The target was a PqqD family protein from Lysobacter.

Target sequence: MNADDSVRKADGVRWRPVPQAECLMVFSPHSGRIHWLALDTWLLFELCDGRNVDAVARGYAELAGDKLGGGDARARAERGLASLLGSRLIEAAPA

Starting nanobody, numbered sequentially along the chain: EVQLVESGGGLVQAGGSLRLSCVASGINLLMDLVAWYRQPPGNERDWVATIFLGLTSYADSVKGRFTVSRDNAKNTLYLQMNSLEPEDTATYYCWDQSRRIWGQGTLVTVSS

Backbone model:
Amino acid sequence: MNADDSVRKADGVRWRPVPQAECLMVFSPHSGRIHWLALDTWLLFELCDGRNVDAVARGYAELAGDKLGGGDARARAERGLASLLGSRLIEAAPA
Amino acid sequence: EVQLVESGGGLVQAGGSLRLSCVASGINLLMDLVAWYRQPPGNERDWVATIFLGLTSYADSVKGRFTVSRDNAKNTLYLQMNSLEPEDTATYYCWDQSRRIWGQGTLVTVSS
């Protein structure tokens, strides 16, 4: 996954916030499973609107800062995007 | 029907303040990623500020002057604009990214 790759929510994925648990419930027809996204991964999922990986990482770092974890916010964003991609909740395409 | 309606724009002198409102109907903004954008005359829309739950972020050009907030009971997004400058002149739009919906916009004109 390169910084210039575009990322967007995968086709057919549906989701619903669960306010009491501060998480997003996501169903993917690709995995056939329900996925539960905690706040940091939920934010990354929201930012996947066709913008590139670099723009997602910047938006995540600006909103989350240190509030959603320690260490390098960009590295956290890239790991979260890799997880979303591996779960088939987002799609990536070359620039 | 789902709708976002901005209000609060107008003519203001440089150094002044305005508060913009974006009222949502047909949806609840509480759990959505919502943002303010602005379109200066003859230009593209520029990002201004984002709010997602308790997290906020701002464009460098407005940091310290603008504050985004949300009143969940009124289902309303606010943009408090202080120390306004002529370059803040633009049509301001609210954007619900979760639902991919734009409001109609409200014009802010800042005179020198």

All structures and changes in binding were computed predictions, and none was checked by experiment.

## Step 1: F52Y+L55I

Variant F52Y+L55I was predicted to be strongly affinity-lowering. In the binder's CDR2, F52 had rested against target L39, W42, L43 and E46, and binder L55 against target L63, K67 and L68. The variant could not be placed reliably on the target. A hydroxyl may have been costly to bury in such greasy surroundings, or the branching of isoleucine may have fitted poorly, but the two mutations were not separated. The starting nanobody remained the parent sequence.

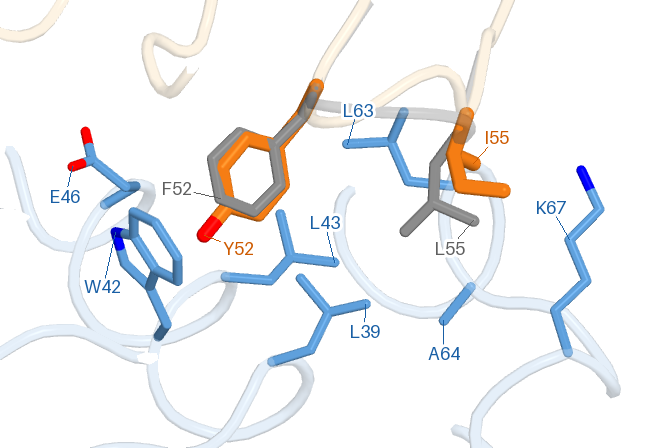
F52Y+L55I is overlaid on the parent pose near target L39, W42, L43 and L63, with old side chains gray, new ones orange and target residues blue. The close-ups each come from a single predicted structure, whose polar contacts are dashed; the discussion ignores those that don't recur across predictions.

## Step 2: M31L

Under M31L, predicted binding to the target was worse. M31, in CDR1, had lain against target P17, P19 and W42, whereas the leucine variant had no dependable pose. A flexible, unbranched methionine probably settled among these rings more easily than a forked leucine. M31 was kept.

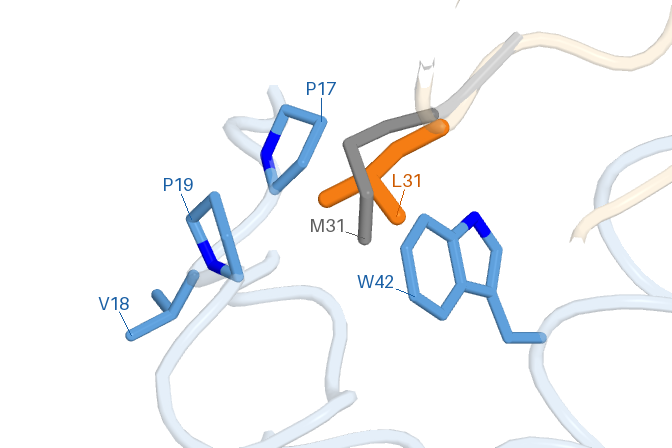
M31L is overlaid on the parent pose beside target P17, V18, P19 and W42.

## Step 3: T50S

I'd call T50S a heavy loser for predicted binding. T50, in CDR2, had touched target L63, and with serine the binder's placement became uncertain. Serine keeps the hydroxyl of threonine but lacks its methyl group, which suggested that nonpolar contact with the target leucine mattered. The mutation was discarded.

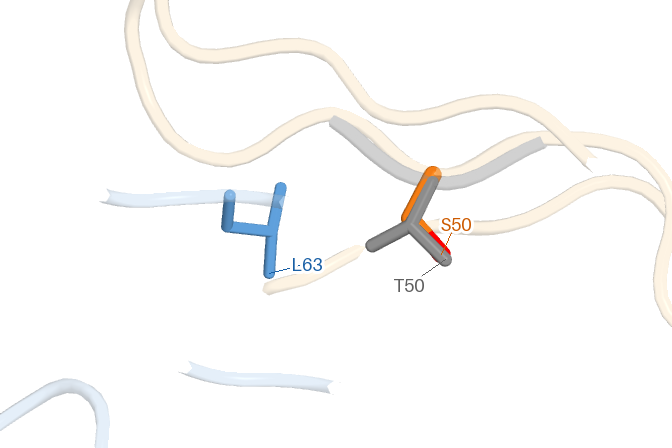
T50S is overlaid on the parent pose next to target L63.

## Step 4: T50I+Q97K

Variant T50I+Q97K was computed to be affinity-lowering. Binder T50 had met target L63, while Q97, in CDR3, had formed hydrogen bonds to target R51 and the backbone of target E46. No trustworthy pose showed what replaced these contacts. Lysine cannot accept a hydrogen bond through its side chain and might have been repelled by the arginine, although the isoleucine could also have been responsible. Neither mutation was retained.

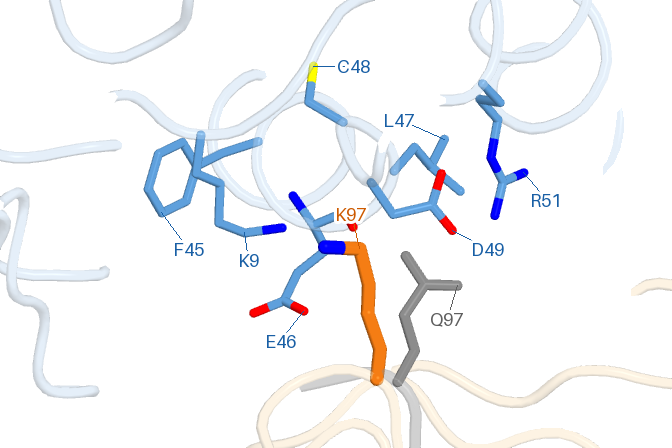
Q97K is overlaid on the parent pose near target E46, D49 and R51.

## Step 5: S57T

Under S57T, modelled binding was worse. S57, in CDR2, had sat against target E62 and L63, and the variant's contacts could not be assigned with confidence. The added methyl group may have crowded this helical part of the target. The parent sequence stood.

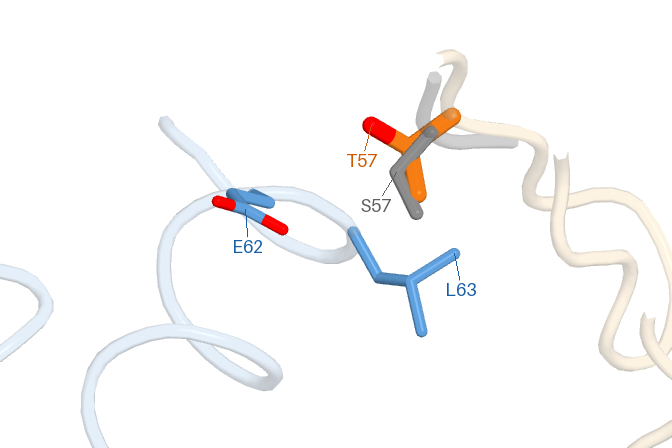
S57T is shown beside target E62 and L63.

## Step 6: S98V

S98V was a loser for predicted binding, by a wide margin. S98, in CDR3, had made a hydrogen bond to target E46, and no convincing complex emerged with valine. Valine has no hydroxyl to offer the carboxylate, and its branched bulk may also have been hard to accommodate. Serine stayed.

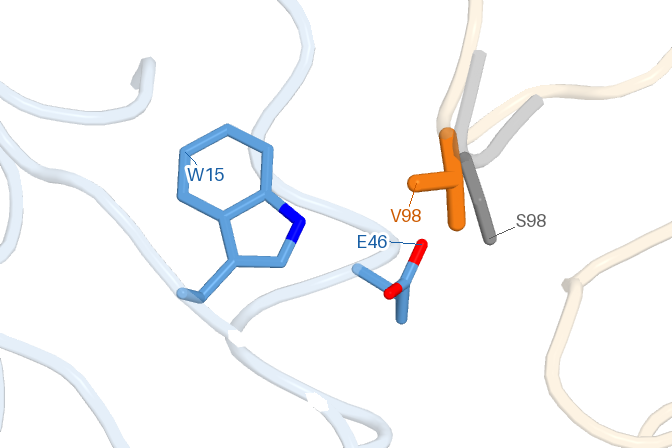
S98V is overlaid on the parent pose with target W15 and E46.

## Step 7: T50Q+L53A

Variant T50Q+L53A was predicted to be affinity-enhancing. In CDR2, Q50 preserved the contact with target L63. Binder L53 had leaned on target L39 and W42, whereas A53 only grazed target L39. CDR1 contacts changed too: binder L30 gained target P19, and binder M31 lost target P17.

The methylene groups of glutamine may have supplied the nonpolar contact that serine could not, and the smaller alanine may have let the loops settle differently. Neither mutation was tested alone, so the credit belonged to the pair. Both entered the parent sequence.

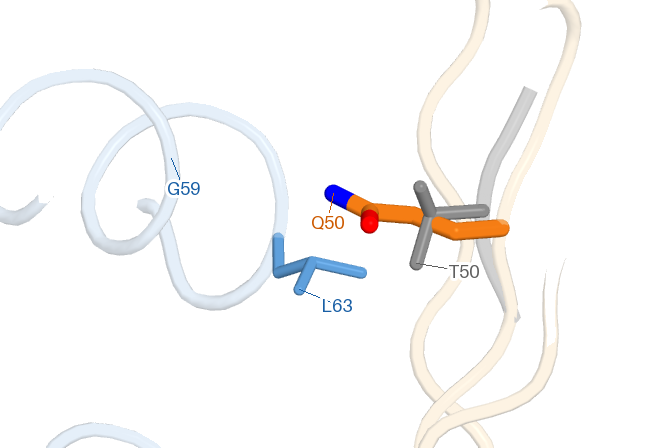
T50Q is shown with target G59 and L63.

## Step 8: S57M

Under S57M, binding was expected to be far worse than for the new parent sequence. Binder S57 had still rested on target E62 and L63, but the methionine variant found no reliable position. A nearby leucine might seem to invite a hydrophobic partner, yet this result, like that of S57T, suggested too little room. The mutation was dropped.

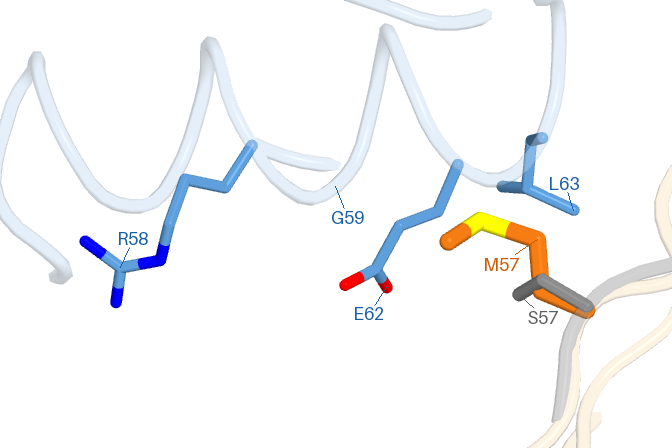
S57M is overlaid on the parent pose near target R58, G59, E62 and L63.

## Step 9: S57G

I'd call S57G neutral for predicted binding. Where the binder's serine had pressed against target E62 and L63, glycine only brushed them. Removing the side chain made little difference, so smallness appeared to matter more here than the contacts serine made. The parent sequence kept S57.

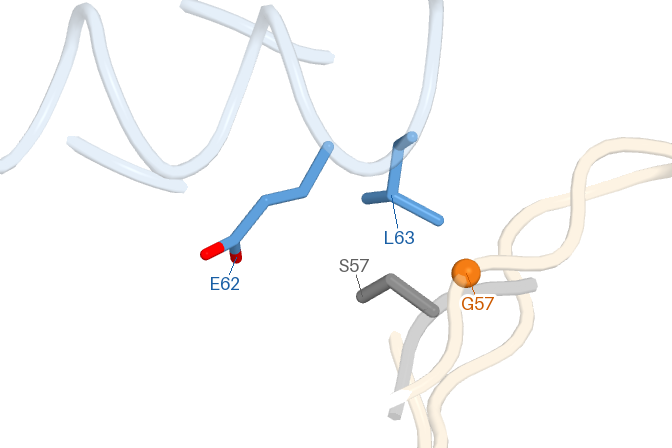
S57G is shown beside target E62 and L63.

## Step 10: Q97V+S98A

Variant Q97V+S98A was modelled as sharply affinity-lowering. In this parent sequence, binder Q97 hydrogen-bonded to target D49 and the backbone of target E46, and binder S98 also bonded to target E46. The variant's pose was uncertain, but neither new side chain could form such bonds. Their loss was a plausible cause, though each mutation's share was unknown. Both were rejected.

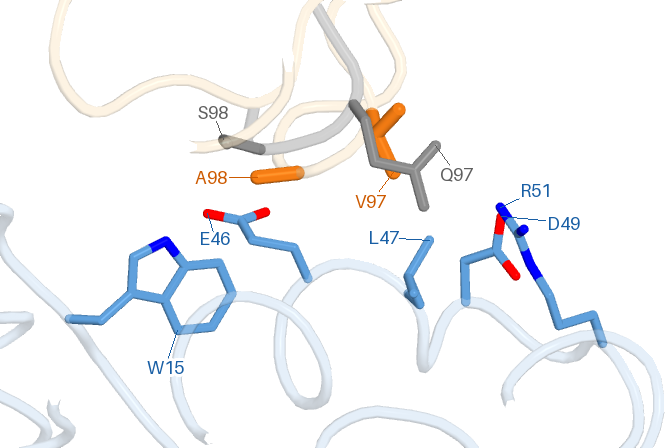
Q97V+S98A is overlaid on the parent pose near target W15, E46, D49 and R51.

## Step 11: S57N

Under S57N, computed binding was much worse. The fit of binder S57 against target E62 and L63 gave way to a poorly defined complex. Polar asparagine had now fared badly alongside threonine and methionine, while glycine was tolerated, which pointed to size more than polarity as the constraint. Serine was again retained.

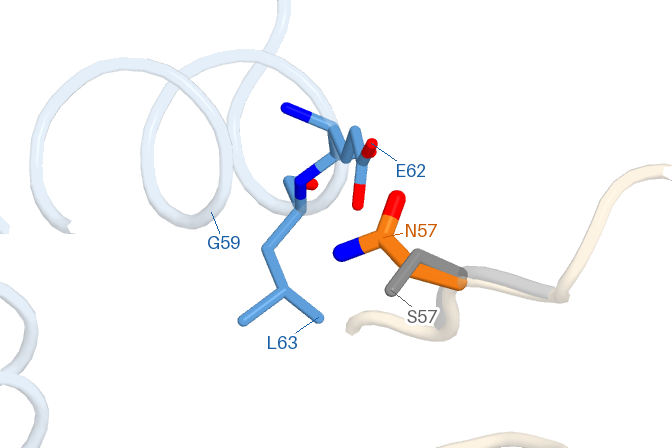
S57N is overlaid on the parent pose with target G59, E62 and L63.

## Step 12: D32R

I'd call D32R a big winner for predicted binding. D32, in CDR1, had made no consistent contact with the target, and R32 only skimmed target P17. Elsewhere, binder M31 gained a contact with target E22, and binder S98 lost its hydrogen bond to target E46.

These contacts did not account for so large a gain. One possibility was electrostatic, since exchanging a negative charge for a positive one could suit a target surface bearing E22, E46 and D49. The result also showed that the S98 hydrogen bond was dispensable in this background, so bulk may have contributed to the earlier S98V result. D32R joined the parent sequence.

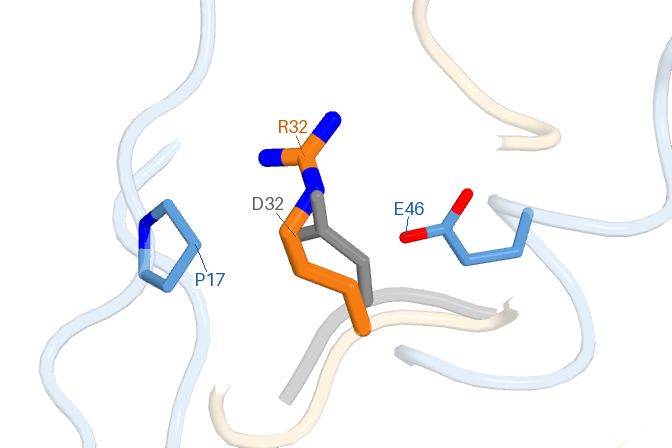
D32R is shown with target P17 and E46.

## Step 13: L33Q

Variant L33Q was predicted to be severely affinity-lowering. L33, in CDR1, had nestled against target E46 and L47, and with glutamine no clear binding arrangement emerged. The leucine probably covered nonpolar parts of this target helix, where an amide would shed water without finding a good partner. L33 was kept.

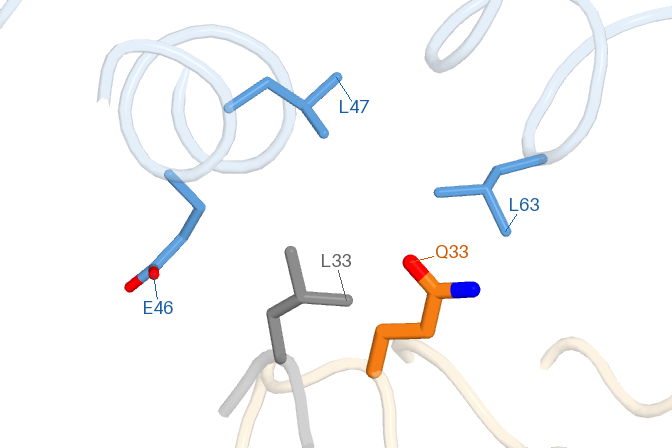
L33Q is shown among target E46, L47 and L63.

## Step 14: F52V

Under F52V, modelled binding was far worse. Binder F52 had spanned target L39, W42 and L43, whereas the valine variant could not be positioned with any certainty. Valine is hydrophobic too, but it was probably too short to cover the patch occupied by the ring. The parent sequence was unchanged.

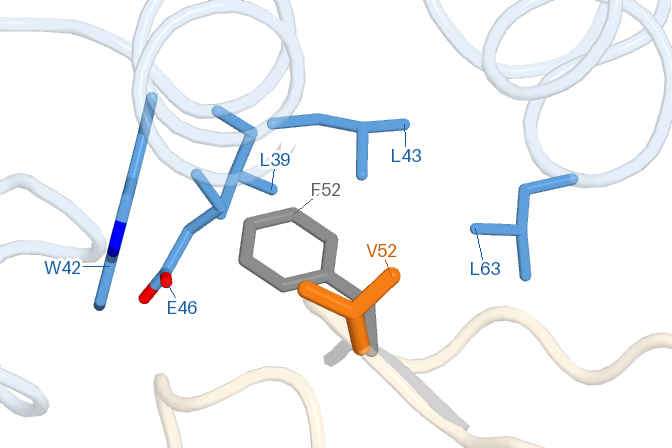
F52V is overlaid on the parent pose near target L39, W42 and L43.

## Step 15: L30N

L30N came out a winner for predicted binding. Both the old leucine and the new asparagine, in CDR1, lay against target P19, so the contacts did not explain the improvement. A smaller, polar side chain may have been more comfortable if the position was partly exposed to water. L30N was carried into the parent sequence.

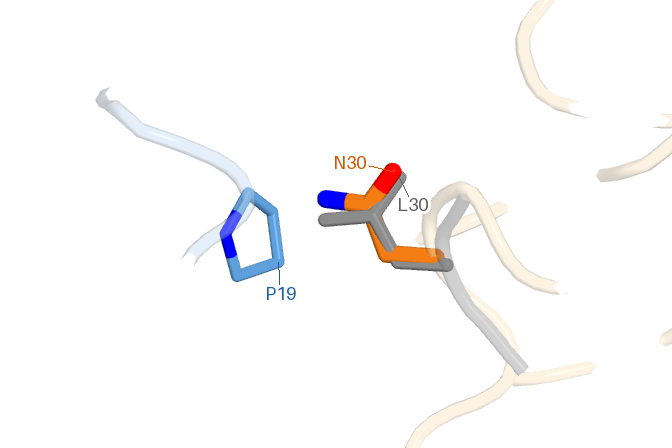
L30N is shown next to target P19.

## Step 16: F52I+R100S

Variant F52I+R100S was computed to be strongly affinity-lowering. Binder F52 had covered target L39, W42 and L43, and R100, in CDR3, had hydrogen-bonded to the backbone of target D49. The variant yielded no credible pose. Harm from losing the ring would agree with F52V, but serine may also have fallen short of the target backbone, and the effects could not be separated. Neither mutation was kept.

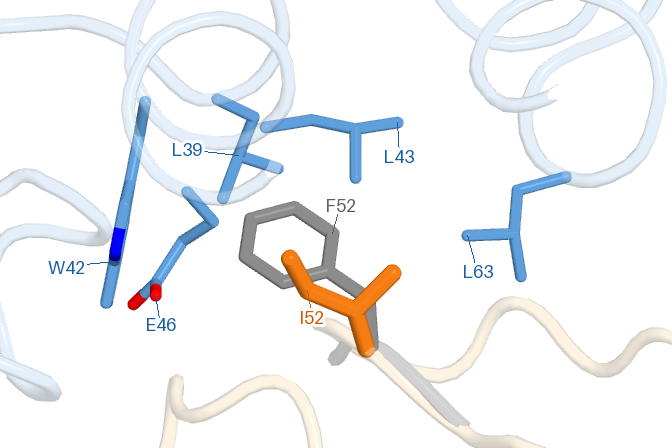
F52I is overlaid on the parent pose beside target L39, W42, L43 and E46.

## What the target favored

The best design carried L30N+D32R+T50Q+L53A and was predicted to bind far better than the starting nanobody, with a confidently modelled interface.

Final sequence: EVQLVESGGGLVQAGGSLRLSCVASGINLNMRLVAWYRQPPGNERDWVAQIFAGLTSYADSVKGRFTVSRDNAKNTLYLQMNSLEPEDTATYYCWDQSRRIWGQGTLVTVSS

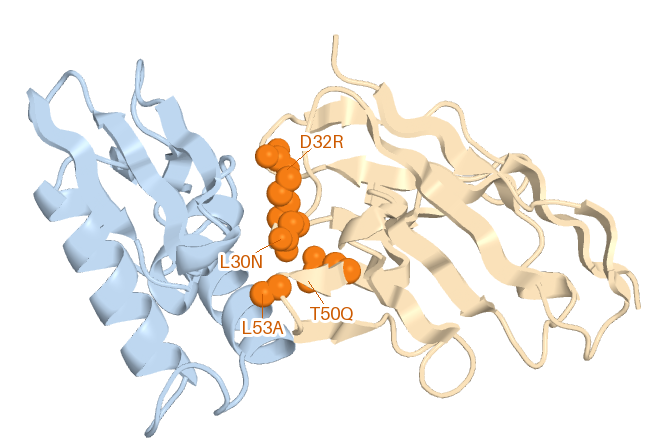
The whole final complex is shown with the target pale blue, the binder pale orange and the side chains that differ from the start as orange spheres.

The predictions favored a hydrophobic center, with binder F52 on target L39, W42 and L43. Around it, the binder's flexible M31 met target P19, E22 and W42, its L33 met target E46, and its L55 met target L63, K67 and L68. CDR3 supplied polar anchors, with Q97 bonding to target D49 and the backbone of target E46, and R100 to the backbone of target D49. Binder S98 ended up against target W15. The evidence for binder L55, Q97 and R100 was less direct, because each was mutated only alongside another residue.

In the binder, the predictions also favored arginine at 32, perhaps for its charge, asparagine at 30, glutamine at 50 paired with alanine at 53, and nothing larger than serine at 57. They disfavored trading the ring at 52 for a small aliphatic group, branching the side chain at 31, making 33 polar, shrinking 50 to serine, and placing valine at 98.